Designing a minibinder against a RelE/ParE family toxin

The target is a type II toxin-antitoxin system RelE/ParE family toxin from Pseudomonadota.

Target sequence: MIFIETPIFTEDVKELLSDEEYAEFQEYLADNPLAGDVIQQTGGLRKVRWSFQGKGKRGSVRIIYYYVTPASQIRLLLIYKKVFKMI

Starting binder, the first baseline: QRIIELIKFLQSLARFLDLIDEDPEEQEGKVASYEELEEDGEEFEKFLASFVKRIQKYLNGKQREVTVKAWEDFQKFLKRLSQ

Computed backbone of the complex, before any changes:
């Protein structure tokens, strides 16, 4: 499996994940390239939530990616974290 | 729905920048619900605005001009949608 990052993804993943956490995510996504939910009308974009042990949904990241089946490529467009607002 | 328009803009921009080659007919798996997408809508909109700004340094002058114009037009469209 080949991972291709946008420059923005490259910057943000370094801010959001440790090297170990990113390697774990890459291994998961390589084994499960269809894990992300399909976003209709986007030409194949998928959104996946990824949680690390002990963090739950609020401690997870969201990744927007594209899986190129013929080439066995995962193109990582965006990574971001949800900021929860307390009332 | 605002979140759908934001995602469509991202897809159009990614295609313009040659970041994706897609065929919608090759998609597999669970479809994201609109409710799930809307949950992240505010964060996604902020992120998209930041993405457009940060990607500028990686673009040639023509790409930069088109991207800035497209983003400005899109923001006007979103403003109309909110009324």
């Amino acid at each position: 499996m080949i991972f291709i990052e946008t420059p923005i993804f490259t910057e943000d993943v370094k801010e959001l994940l440790s090297d170990e956490e990113y390697a774990e995510f890459q291994e998961y996504l390589a084994d499960n390239p269809l894990a992300g939910d399909v976003i209709q009308q986007t030409g194949g974009l998928r959104k996946v939530r990824w949680s690390f042990q002990g963090k739950g949904k609020r401690g997870s990241v969201r990744i927007i990616y594209y899986y190129v089946t013929p080439a066995s490529q995962i193109r990582l467009l965006l990574i971001y974290k949800k900021v929860f607002k307390m009332i | 729905q605002r979140i759908i328009e934001l995602i469509k803009f991202l897809q159009s921009l990614a295609r313009f920048l040659d970041l994706i080659d897609e065929d919608p007919e090759e998609q597999e798996g669970k479809v994201a619900s609109y409710e799930e997408l809307e949950e992240d809508g505010e964060e996604f909109e902020k992120f998209l605005a930041s993405f457009v700004k940060r990607i500028q340094k990686y673009l040639n002058g023509k790409q930069r001009e088109v991207t800035v114009k497209a983003w400005e037009d899109f923001q006007k469209f979103l403003k109309r949608l909110s009324q």

All structures, and all verdicts on whether binding rises, falls or holds, are computed rather than measured.

1. Problem: Binder loop residue I20 rests against target Y66 and L77. Does I20A make a worse binder than the baseline? Solution: No, predicted binding is about the same, and the baseline stays. Alanine keeps the Y66 contact, loses L77 and adds a backbone hydrogen bond to target R75, while binder D21 reaches target V68. These gains may offset the loss.

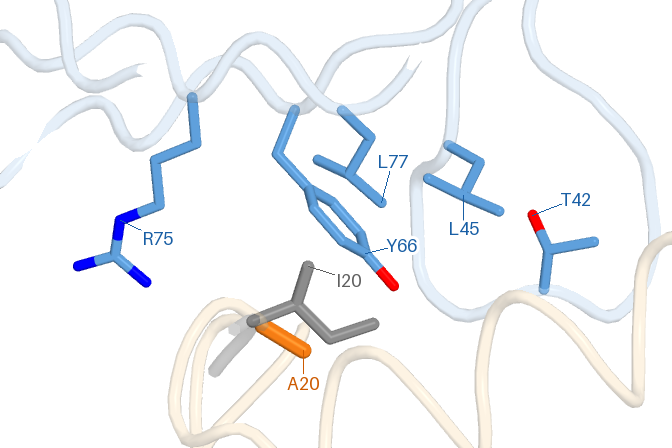
I20A beside target Y66, R75 and L77, with the old side chain gray, the new one orange and target residues blue. Here and below, any dashes link polar atoms that lie close in one sampled model; the text goes by what most predictions agree on, which may be fewer bonds.

2. Problem: F44, in the binder's second helix, lies against target L78 and Y80. Does F44A damage the interface? Solution: Yes, predicted binding suffers greatly, so F44 stays. The variant cannot be placed reliably on the target, leaving its contacts unknown. The ring probably supplies nonpolar packing that a methyl group cannot replace.

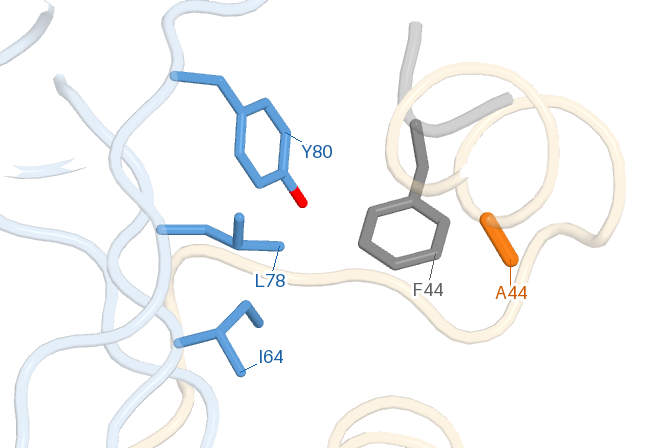
F44A laid onto the baseline's pose, near target I64, L78 and Y80.

3. Problem: Binder F47, a turn further along that helix, also touches target L78 and Y80. Is binding tighter or looser after F47A? Solution: Much tighter, by prediction, and this becomes the baseline. Alanine still touches both residues. Binder A14 and E43 gain contacts with target L77 and Y80 respectively, and binder K30 forms a salt bridge with target D37. The ring may have crowded the interface, keeping the binder from settling.

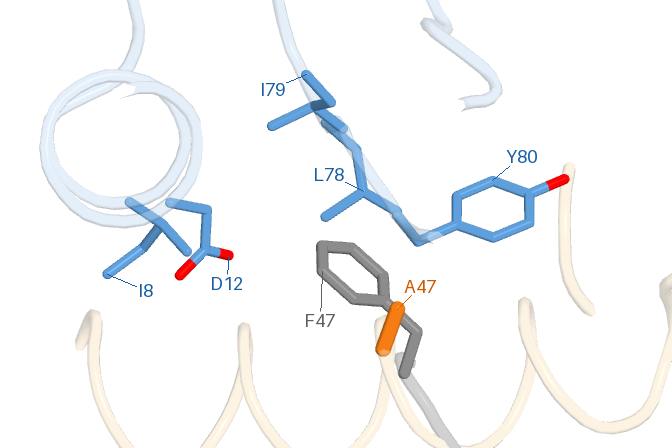
F47A with target I8, D12, L78 and Y80.

4. Problem: Binder loop residue V31 contacts target Q40. Does V31Y retain, exceed or fall short of the baseline's binding? Solution: It is predicted to retain it, and is not kept. Tyrosine touches target V38 as well as Q40, but the extra contact seems to add little.

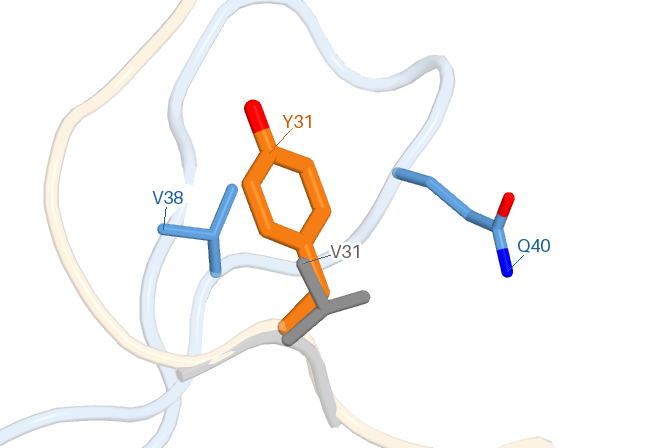
V31Y with target V38 and Q40.

5. Problem: Q11, in the binder's first helix, sits against target T42 and L45. Is the binder worse after Q11K? Solution: No, modelled binding is about the same, and the baseline stands. Lysine only grazes target T42 and G43, and binder K8 loses its hydrogen bond to target Q41. Glutamine's contacts here apparently bring little net benefit.

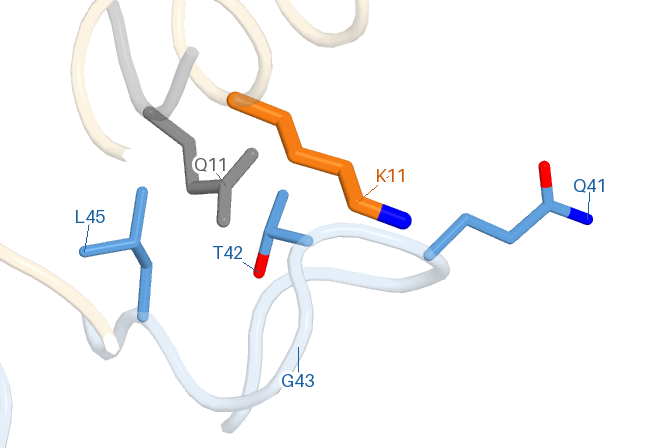
Q11K with target Q41, T42, G43 and L45.

6. Problem: E36, in the binder's second helix, lies near the like-charged target D37 and makes a backbone hydrogen bond to target K47. Does E36K harm the interface? Solution: Yes, computed binding drops sharply, and E36 stays. Lysine keeps the backbone bond and forms a salt bridge with D37, but binder K30 loses its own bridge to D37, and binder K8 loses hold of target Q41. The new pair may simply displace an existing one, though that hardly explains so large a drop.

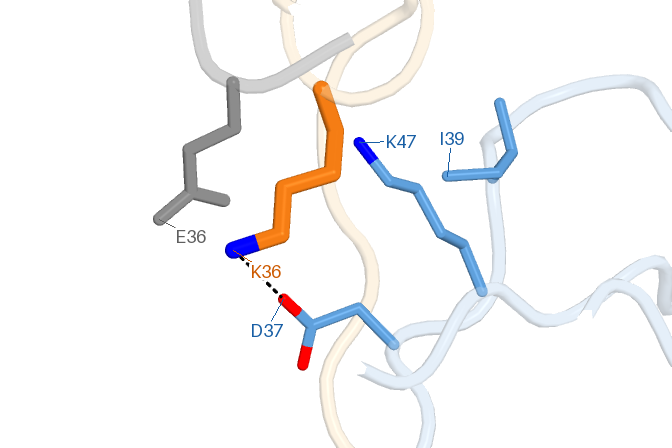
E36K with target D37, I39 and K47.

7. Problem: Binder loop residue K30 touches target D37, forms a salt bridge with it, and bonds backbone to backbone with target V38. Does K30R tighten or loosen binding? Solution: Neither, really, in the prediction, so the baseline is unchanged. Arginine preserves all these interactions, suggesting that either positive side chain serves.

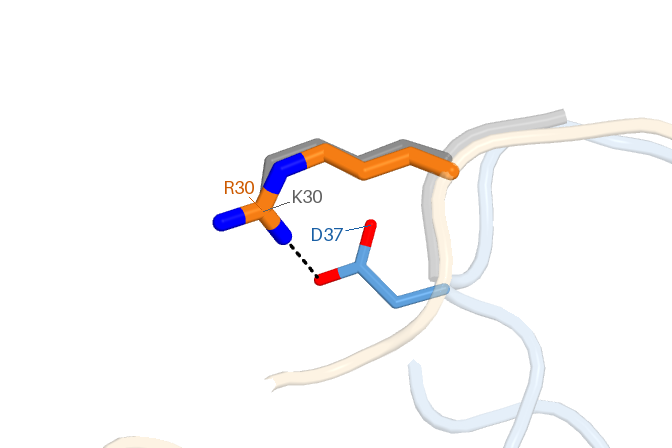
K30R with target D37.

8. Problem: Binder Q11 still meets target T42 and L45. Does Q11A match, exceed or fall short of the baseline? Solution: It exceeds it in predicted binding and is carried forward. Alanine keeps both contacts. Binder R15 now hydrogen-bonds to the backbone of T42, and binder L19 gains a backbone hydrogen bond to target R75. A small side chain plausibly lets the first helix sit more snugly.

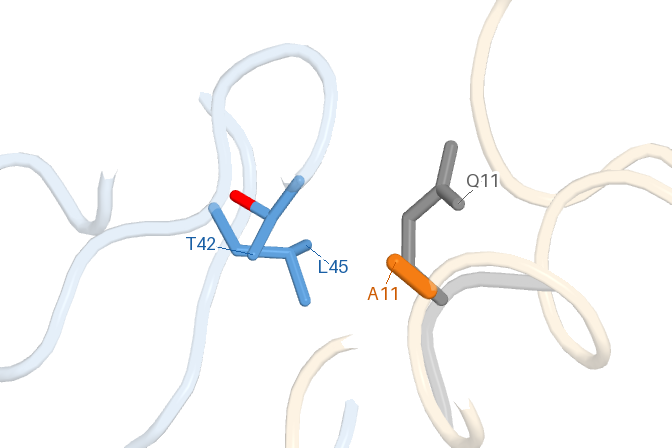
Q11A with target T42 and L45.

9. Problem: F51, in the binder's second helix, nestles against target T6, I8 and L78. Is the binder worse after F51I? Solution: Yes, it is predicted to bind worse, and F51 stays. Isoleucine touches I8 and L78 but misses T6, and binder I55 loses contact with target P7. The broad ring probably covers this patch better than a shorter, branched side chain.

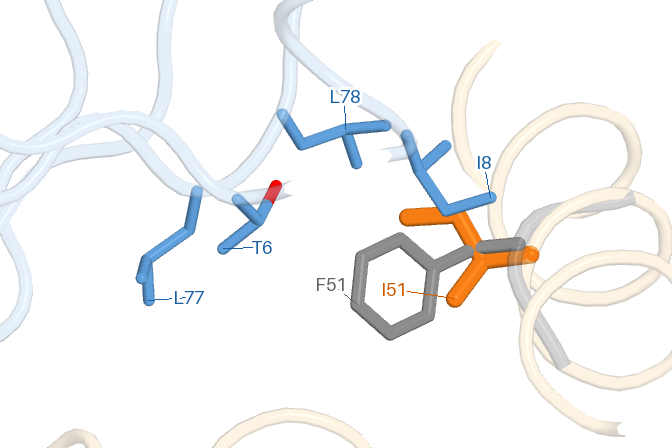
F51I with target T6, I8, L77 and L78.

10. Problem: D40, in the binder's second helix, forms salt bridges with target K47 and R62, and both touches and hydrogen-bonds to target Y80. Does D40K damage the interface? Solution: Yes, binding is expected to suffer badly, and the mutation is dropped. No dependable bound arrangement emerges. The likely cause is that lysine removes the salt bridges and puts a positive charge beside positive target residues.

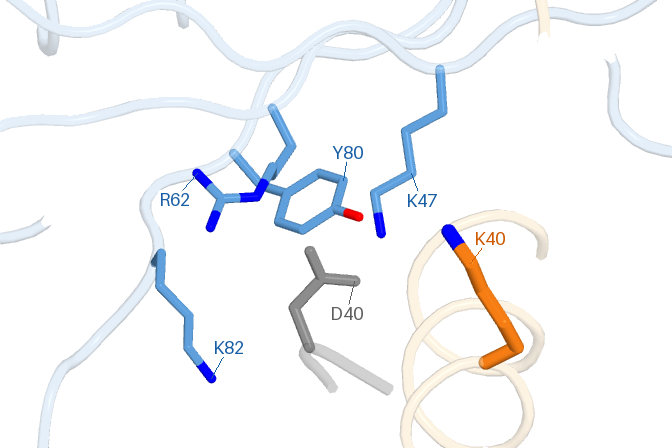
D40K laid onto the baseline's pose, near target K47, R62, Y80 and K82.

11. Problem: I7, in the binder's first helix, touches target I39. Binder loop residue D21 contacts and hydrogen-bonds to target Y66 and forms a salt bridge with target R75. Tighter or looser after I7F/D21P? Solution: Tighter, as modelled, and both mutations join the baseline. F7 spans target I39 and I64, while P21 gives up the polar bonds and rests on target Y66 and V68. Wider nonpolar packing or a stiffer loop could be responsible, but neither mutation is tested alone.

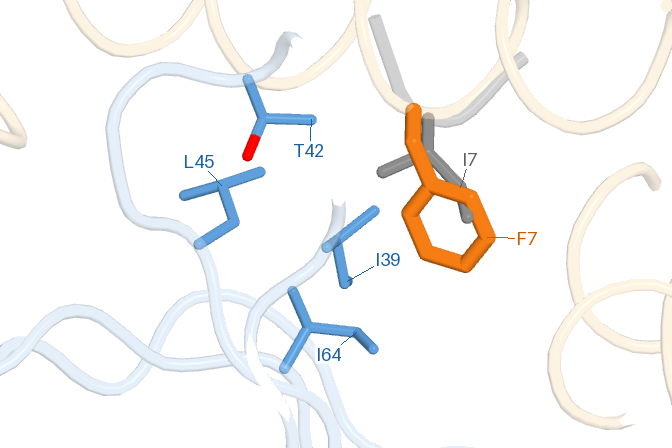
I7F with target I39, T42, L45 and I64.

12. Problem: Y58, in the binder's second helix, leans on target P7 and hydrogen-bonds to target E11. Does Y58I retain, exceed or fall short of the baseline's binding? Solution: It is predicted to fall short, so Y58 stays. Isoleucine keeps the P7 contact but cannot bond to E11. Farther away, binder I4, R15 and L19 lose contacts with target Q41, G43 and T6 respectively, so the cause need not be local.

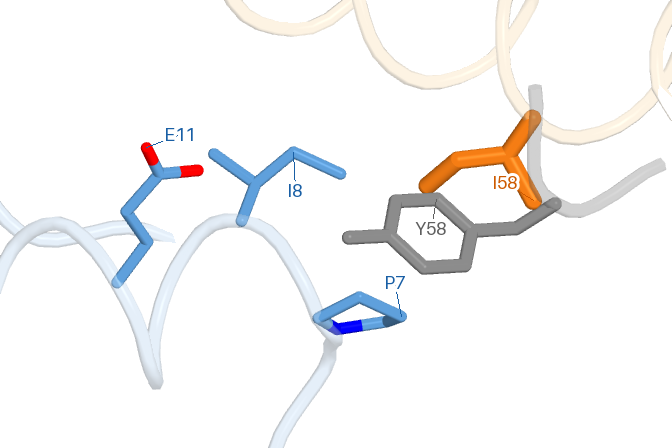
Y58I with target P7, I8 and E11.

13. Problem: Binder loop residue A32 hydrogen-bonds backbone to backbone with target V38. Does A32G make a worse binder? Solution: No, computed binding is about the same, and the baseline stays. Glycine makes the same bond, so the methyl group appears dispensable.

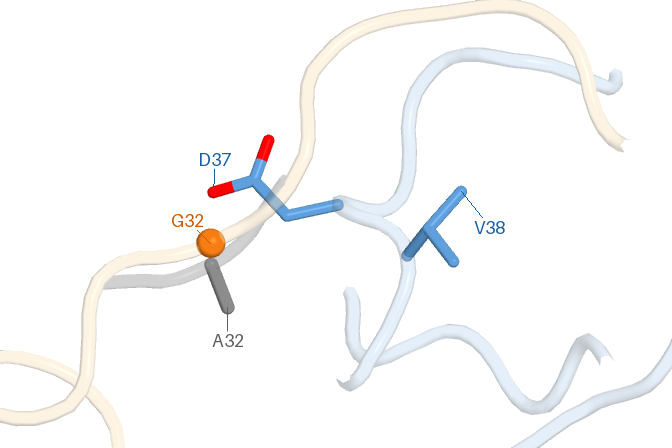
A32G with target D37 and V38.

14. Problem: Binder Y58 still touches target P7 and bonds to target E11. Does Y58V hurt the interface? Solution: No, binding is expected to hold, though the baseline keeps tyrosine. Like isoleucine, valine touches P7 and lacks the E11 bond, so that bond seems inessential. Valine spares the distant contacts lost with isoleucine, but the local contacts do not explain the difference.

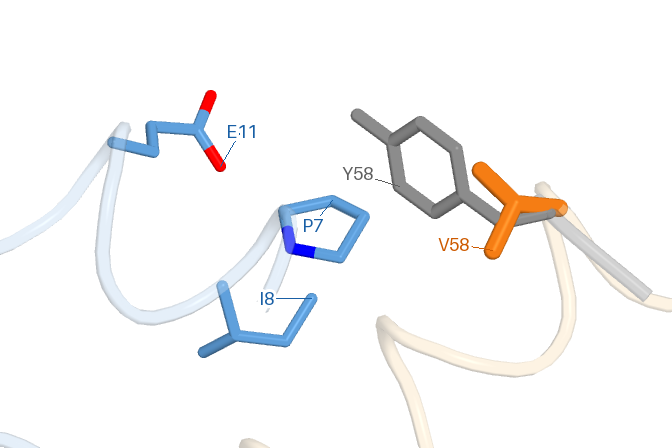
Y58V with target P7, I8 and E11.

15. Problem: Binder A11 touches target T42 and L45, and L37, in the binder's second helix, touches target I39. Is binding tighter or looser after A11Y/L37E? Solution: Looser, by prediction, and neither mutation is kept. Y11 adds contact with target G43, but binder R15 loses its bond to T42 and binder I4 leaves target Q40 and Q41. E37 keeps I39 and forms a salt bridge with target K47, yet sits near the negative target D37. Crowding, repulsion or both may be responsible.

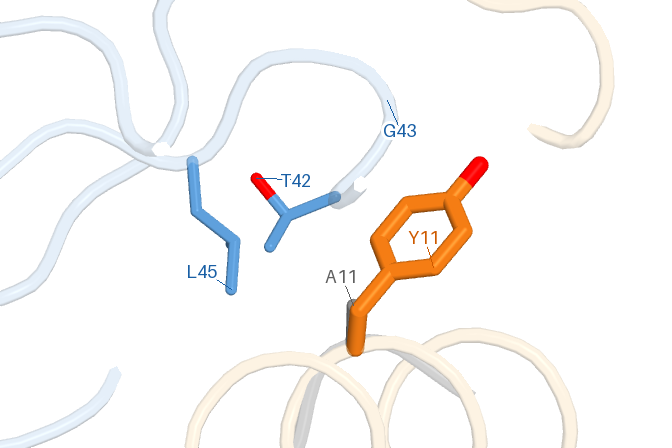
A11Y with target T42, G43 and L45.

16. Problem: Binder I20 now contacts target Y66, R75 and L77, while binder F44 lies on target L78 and Y80. Does I20V/F44D match, exceed or fall short of the baseline? Solution: Its modelled binding falls short, and the baseline stands. V20 keeps only Y66. D44 loses L78, though it touches and hydrogen-bonds to Y80 and forms a salt bridge with target K47. Since I20A was tolerated and F44A was not, the missing ring is the likelier cause, although this pair cannot prove it.

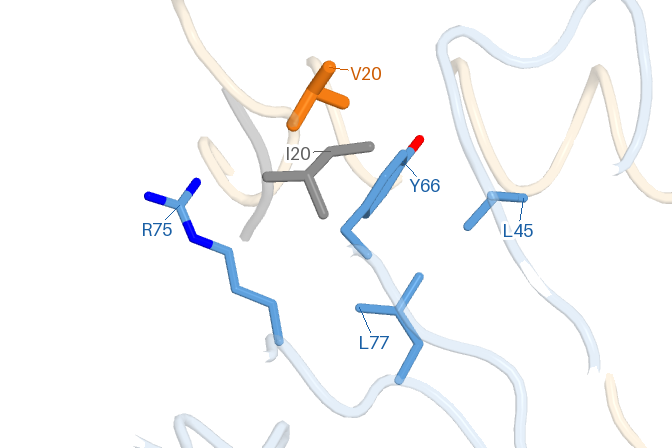
I20V with target L45, Y66, R75 and L77.

17. Problem: In the current baseline, binder V31 only brushes target D37, V38 and Q40. Is the binder worse after V31Y in this setting? Solution: No, predicted binding is again about the same, and valine stays. Tyrosine rests against V38 and Q40, while binder I20 loses contact with target R75. Added bulk here again seems to bring no net gain.

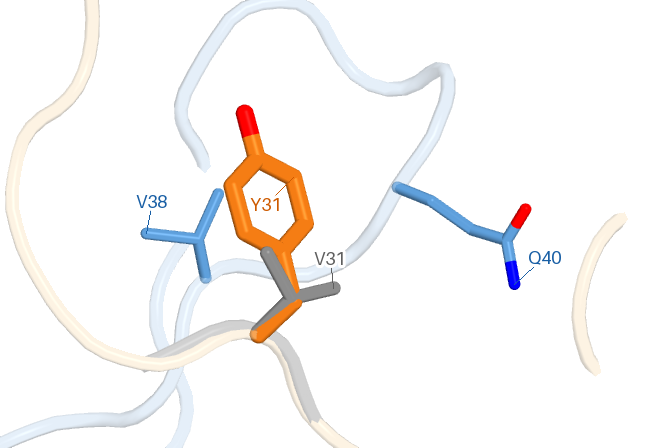
V31Y with target V38 and Q40.

The best design carries I7F/Q11A/D21P/F47A and is predicted to bind far better than the start.

Its sequence: QRIIELFKFLASLARFLDLIPEDPEEQEGKVASYEELEEDGEEFEKALASFVKRIQKYLNGKQREVTVKAWEDFQKFLKRLSQ

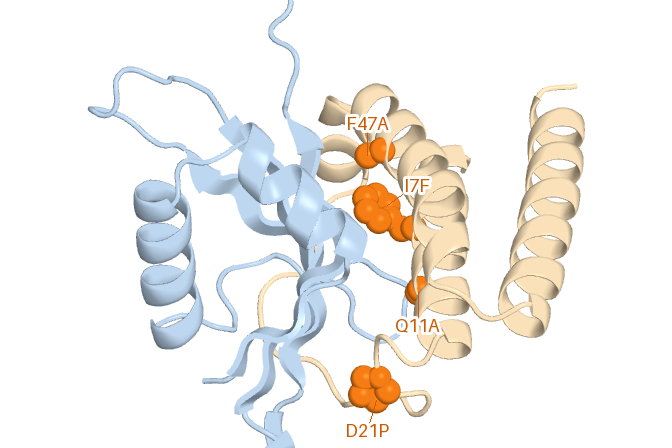
The final complex, with the target pale blue, the binder pale orange and side chains that differ from the start as orange spheres.

The predictions favor a binder whose second helix combines charge pairing with aromatic packing. Binder D40 offers a negative charge to target K47 and R62, binder F44 covers target L78 and Y80, and binder F51 covers target T6, I8 and L78. Small residues matter too: alanine is favored at binder position 47, between those rings, and at position 11, facing target T42 and L45. Binder F7 and P21 are favored as a pair, presenting nonpolar surfaces to target I39, I64, Y66 and V68.

The binder's loop is more permissive, accepting alanine at 20, arginine at 30, tyrosine at 31 and glycine at 32, perhaps because it holds on partly through its backbone. Binder position 58 accepts tyrosine or valine but fares worse with isoleucine. The predictions argue against lysine at binder positions 36 and 40, against giving up the rings at 44 and 51, and against combining tyrosine at 11 with glutamate at 37. A new salt bridge does not by itself ensure better predicted binding, so weigh it against the contacts lost elsewhere.